# An antibody Fv against MLP328: review of the interface

Target, MLP-like protein 328 (MLP328) from Arabidopsis thaliana: MATSGTYVTEVPLKGSAEKHYKRWRSENHLFPDAIGHHIQGVTIHDGEWDSHGAIKIWNYTCDGKPEVFKERREIDDENMAVTFRGLEGHVMEQLKVYDVIFQFIQKSPDDIICKITMIWEKQNDDMPEPSNYMKFVKSLAADMDDHVLKA

Starting Fv: VH: EVQLVQSGAEVKKPGSSVKVSCKASGYEFRTYAIGWVRQAPGQGLEWMGWIIPIMGTADYAQKFQGRVTITADESTTTAYMELSGLTSDDTAVYYCARYGPTRWAMDVWGQGTTVTVSS VL: EIVLTQSPDFQSVTPKEKVTITCRASQSIYVYLHWYQQKPDQPPKLLIKYASQSFSGVPSRFSGSGSGTDFTLTINGLEAEDAGTYYCHQSAHKPYTFGPGTKVDIK

The site centers on target strands spanning Gln40 to His45, Ile57 to Asn59 and Pro66 to Lys70. VH covers much of this surface and reaches the target's helical His90 and Glu93. VL lies along target Val42 to His45, extending to Trp49 in a loop and the helical His29 and Asp33.

All structures and binding outcomes here come from computation rather than experiment. Binder residues carry a VH or VL label and are numbered sequentially along each chain. Each mutant is built on and compared with the template, the best design so far.

## The VH and VL sides of the site

The first mutant, with tyrosine in place of VH Ile52 in CDR-H2 and asparagine in place of VL Tyr30 in CDR-L1, is predicted to bind far more weakly. In the template, the isoleucine rests against target Ile57 and Val68, and the tyrosine against target His29 and Trp49. The mutant cannot be placed reliably on the target. Crowding at the first patch or loss of a ring at the second could be responsible, and neither substitution is kept.

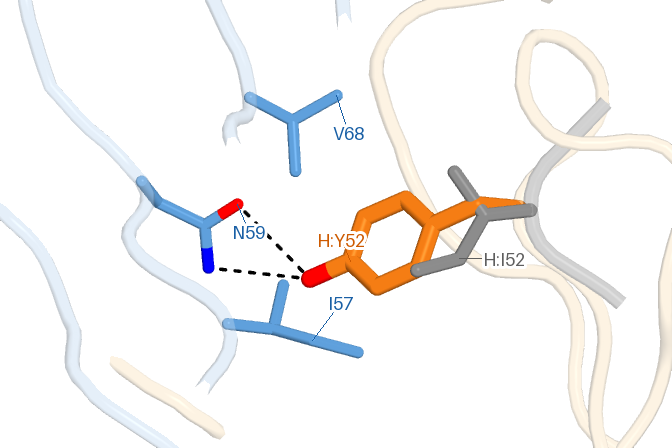
Tyrosine in place of VH Ile52, with the old side chain gray, the new one orange, and target Ile57, Asn59 and Val68 blue. In every panel, a dashed line is a polar contact in that particular model; the description keeps to bonds found in a majority of the models.

Tryptophan in place of VH Arg30, in CDR-H1, also makes predicted binding much weaker. The arginine forms a salt bridge with target Glu93, which a bulky, neutral ring cannot reproduce. That loss is a plausible cause, though the mutant's pose is too uncertain to confirm it. Arginine stays.

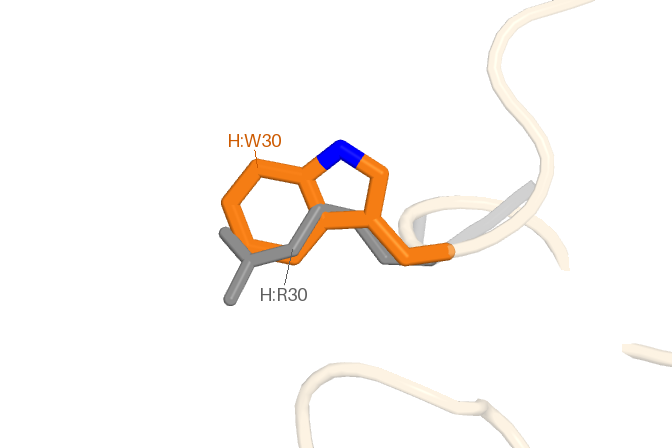
Tryptophan in place of VH Arg30, with the old binder overlaid on the new pose and no target residue in view.

With serine in place of VL Tyr30 and glutamine in place of VL His93 in CDR-L3, the Fv is predicted to bind more weakly. Serine still touches target His29 but no longer reaches Trp49. Glutamine keeps the histidine's contact with target Ile44, while exchanging a hydrogen bond to Trp49 for bonds to Glu48 and the Gly47 backbone. Both positions thus let go of target Trp49, but contacts also come and go elsewhere, and neither substitution can be blamed alone. The template is unchanged.

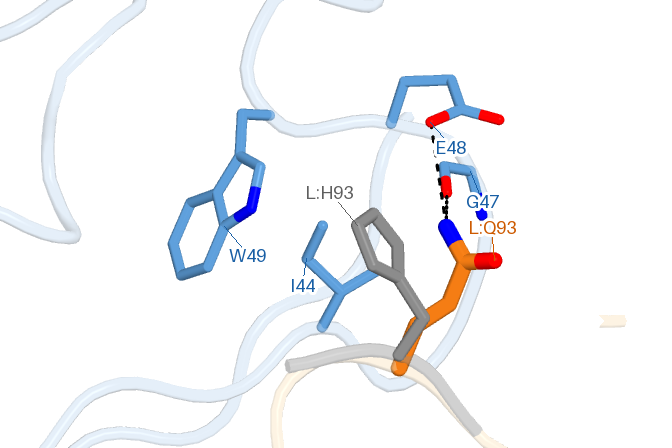
Glutamine in place of VL His93, with target Ile44, Gly47, Glu48 and Trp49.

Far weaker binding is predicted for arginine in place of VL Tyr32, in CDR-L1. The tyrosine lies against target His29, Val42 and Trp49 and hydrogen-bonds to the backbones of the first two. No dependable pose emerges for the mutant, but a flexible, charged chain probably suits this partly aromatic niche less well than a ring. The substitution is dropped.

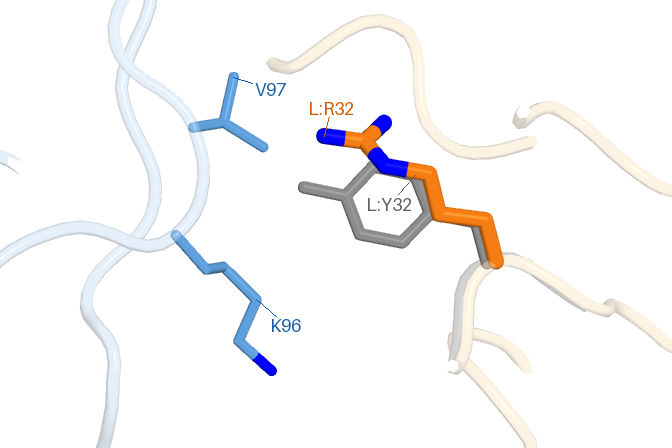
Arginine in place of VL Tyr32, with the old binder overlaid on the new pose and target Lys96 and Val97 drawn.

## VL around target Thr43, Ile44 and Trp49

A CDR-L3 mutant with asparagine in place of VL His93 and histidine in place of VL Tyr96 is predicted to bind more tightly and becomes the template. Asparagine stays against target Ile44 but gives up the contacts with Glu48 and Trp49. The new histidine only grazes target Thr43, whereas the tyrosine bonded to the Ile44 backbone. The VL Ala92 backbone gains a hydrogen bond to target Thr43, but that bond also appears in the serine and glutamine mutant. The contacts neither explain the gain nor show which substitution supplies it.

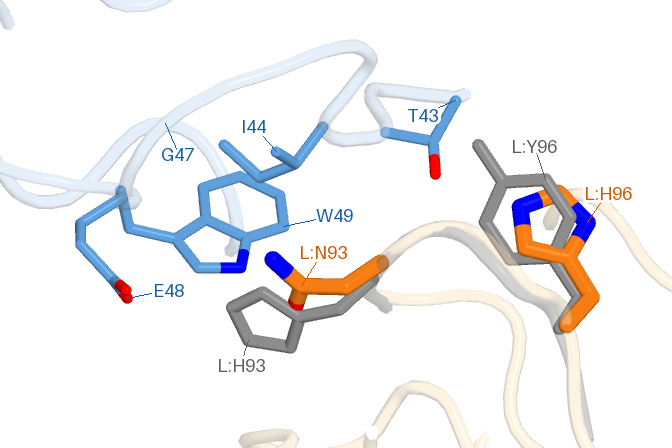
Asparagine in place of VL His93 and histidine in place of VL Tyr96, with target Thr43, Ile44, Gly47, Glu48 and Trp49.

Serine in place of VL Ala92, in the same loop, leaves predicted binding about the same. The backbone hydrogen bonds to target Thr43 and Ile44 persist, and the hydroxyl adds one to Trp49. A new polar bond may only repay the cost of shedding water. Alanine remains.

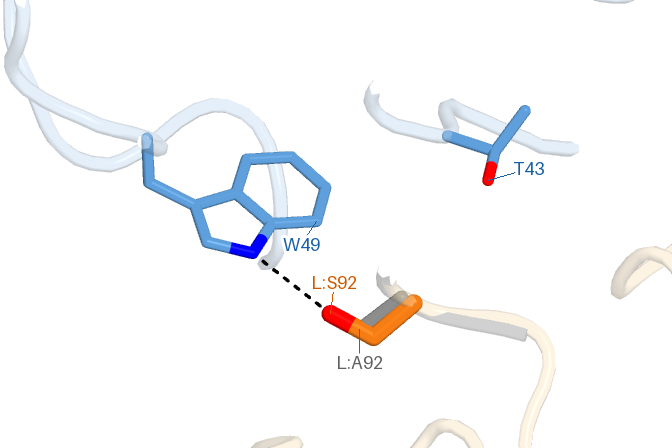
Serine in place of VL Ala92, with target Thr43 and Trp49.

Histidine in place of VL Tyr32 gives tighter predicted binding and is carried forward. The smaller ring retains the packing against target His29 and Trp49 and the bond to the Val42 backbone, although it no longer packs against Val42. Meanwhile, VH Arg103 gains hydrogen bonds to the backbones of target Pro32 and Gln40. Taken with the arginine result, this suggests that the niche suits a compact, polar ring.

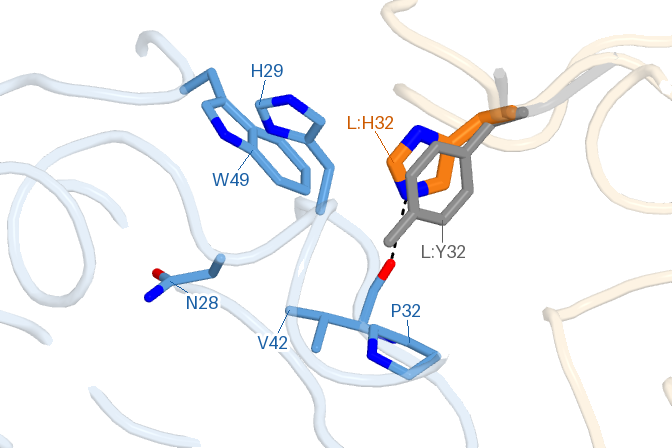
Histidine in place of VL Tyr32, with target Asn28, His29, Pro32, Val42 and Trp49.

## CDR-H2 at target His90

The mutant with lysine in place of VH Ile54 is predicted to bind far more weakly and is set aside. The isoleucine sits against target His90 and Glu93. Lysine might seem a natural partner for the glutamate, yet the mutant has no trustworthy pose. Branched, nonpolar packing may matter more here than an additional charge.

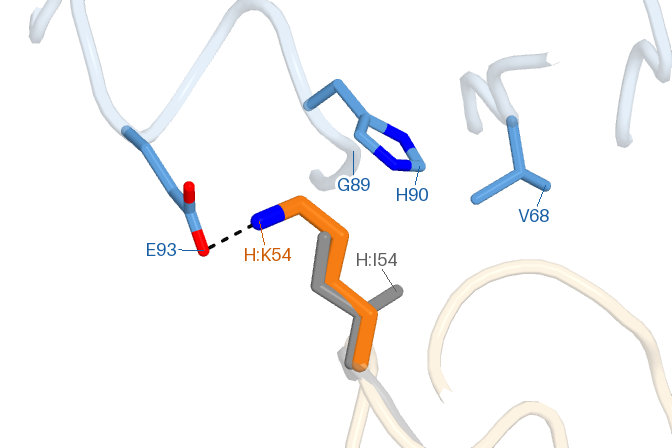
Lysine in place of VH Ile54, with target Val68, Gly89, His90 and Glu93.

## VL from target His45 to Asp33

With leucine in place of VL Lys94, in CDR-L3, the Fv is predicted to bind more tightly, and the template takes the substitution. Both side chains contact target His45, but leucine also makes a main-chain hydrogen bond with Ile44 that the preceding template lacks. VL Asn93 gains a bond to target Trp49, and VL His96 one to target Thr43. The nonpolar residue may help the whole loop settle against the strand.

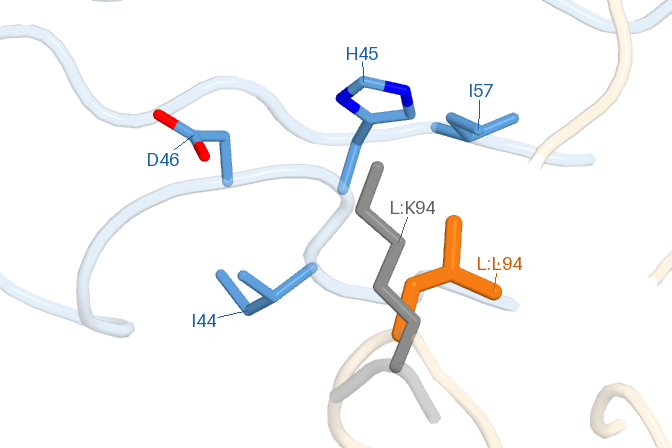
Leucine in place of VL Lys94, with target Ile44, His45, Asp46 and Ile57.

Methionine in place of VL Ala92 makes little difference to predicted binding and is not adopted. It preserves alanine's backbone bonds and contact with target Trp49, and additionally reaches His29. Other contacts form too, but VH Arg103 loses its salt bridge to target Asp33, so gains and losses may cancel.

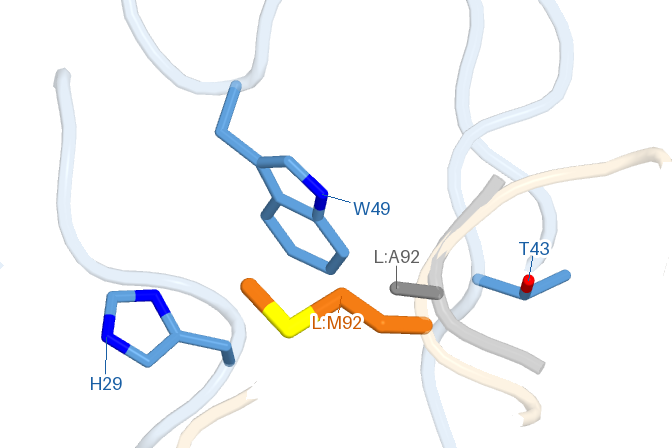
Methionine in place of VL Ala92, with target His29, Thr43 and Trp49.

Arginine in place of VL Val31, in CDR-L1, tightens predicted binding and joins the template. Valine has no consistent target contact, and arginine only brushes target Asp33. VL Tyr50 gains a hydrogen bond to that aspartate, while VH Arg103 and VL His32 lose bonds to the target backbone. Attraction between opposite charges is a possible reason, though the direct contacts do not settle it.

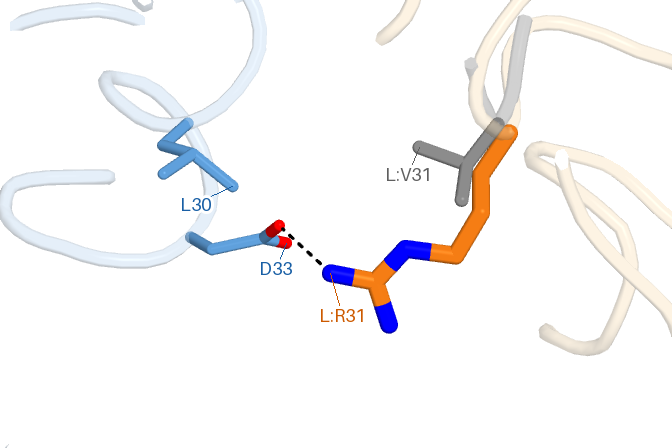
Arginine in place of VL Val31, with target Leu30 and Asp33.

## Across the target strands

Predicted binding is essentially unchanged with aspartate in place of VH Thr57, in CDR-H2. Threonine scarcely reaches target Lys70 and Glu88, and aspartate brings a like charge near the glutamate. The nearby lysine or surrounding water may soften the repulsion. Threonine is retained.

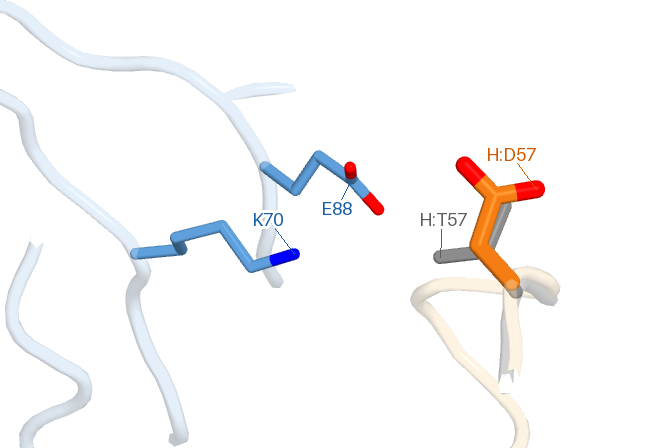
Aspartate in place of VH Thr57, with target Lys70 and Glu88.

The mutant with asparagine in place of VH Trp104, in CDR-H3, is predicted to bind about as tightly as the template. Tryptophan covers target Gly41, Val42, Thr43, Ile57, Asn59 and Val68 and hydrogen-bonds to Asn59, whereas asparagine makes only glancing contacts. The contacts do not explain this tolerance, a reminder that a heavily engaged residue need not be essential. The template keeps tryptophan.

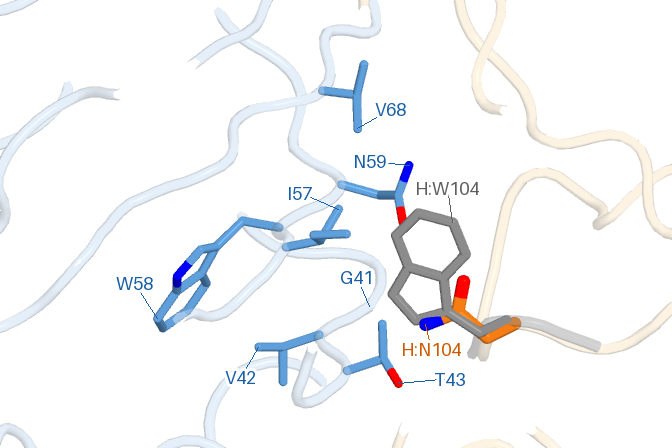
Asparagine in place of VH Trp104, with target Gly41 to Thr43, Ile57 to Asn59 and Val68.

Aspartate in place of VL Ala92 leaves predicted binding level. The backbone bonds to target Thr43 and Ile44 again survive. The side chain touches and hydrogen-bonds to target Trp49, while VL Asn93 switches its bond from that residue to the target Gly47 backbone. This looks like an even exchange of partners, and alanine stays.

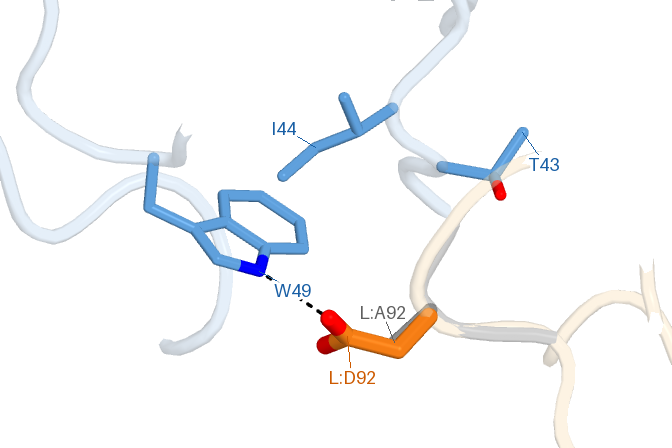
Aspartate in place of VL Ala92, with target Thr43, Ile44 and Trp49.

## The whole interface

Best design of the series: VH: EVQLVQSGAEVKKPGSSVKVSCKASGYEFRTYAIGWVRQAPGQGLEWMGWIIPIMGTADYAQKFQGRVTITADESTTTAYMELSGLTSDDTAVYYCARYGPTRWAMDVWGQGTTVTVSS VL: EIVLTQSPDFQSVTPKEKVTITCRASQSIYRHLHWYQQKPDQPPKLLIKYASQSFSGVPSRFSGSGSGTDFTLTINGLEAEDAGTYYCHQSANLPHTFGPGTKVDIK

It combines VL Arg31, His32, Asn93, Leu94 and His96 with the starting VH, and is predicted to bind far more tightly than the starting Fv.

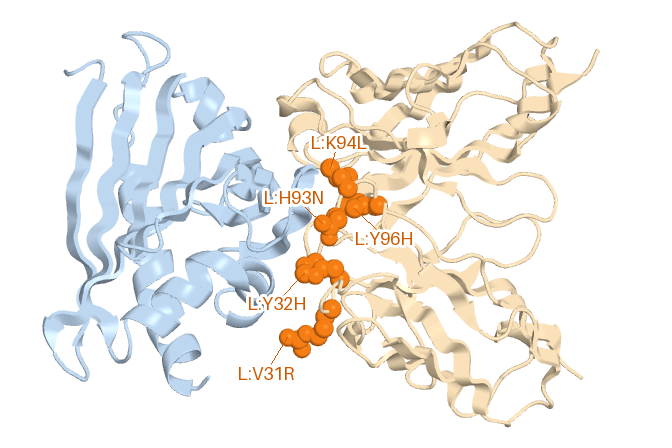
The final complex, with the target pale blue, the binder pale orange and side chains that differ from the start as orange spheres.

In VH, the predictions favor Arg30 paired with target Glu93, and the nonpolar VH Ile54 against target His90. Keeping VH Ile52 and VL Tyr30 is also prudent, although both are tested only in double mutants.

In VL, they favor a compact ring at position 32 against target His29 and Trp49, arginine at VL 31 near target Asp33, and leucine at VL 94 beside target His45. VL Asn93 and His96 are supported as a pair, in a loop whose backbone bonds to target Thr43 and Ile44. VL 92, VH 57 and VH 104 tolerate the substitutions tried without benefiting. The predictions argue against tryptophan at VH 30, lysine at VH 54 and arginine at VL 32.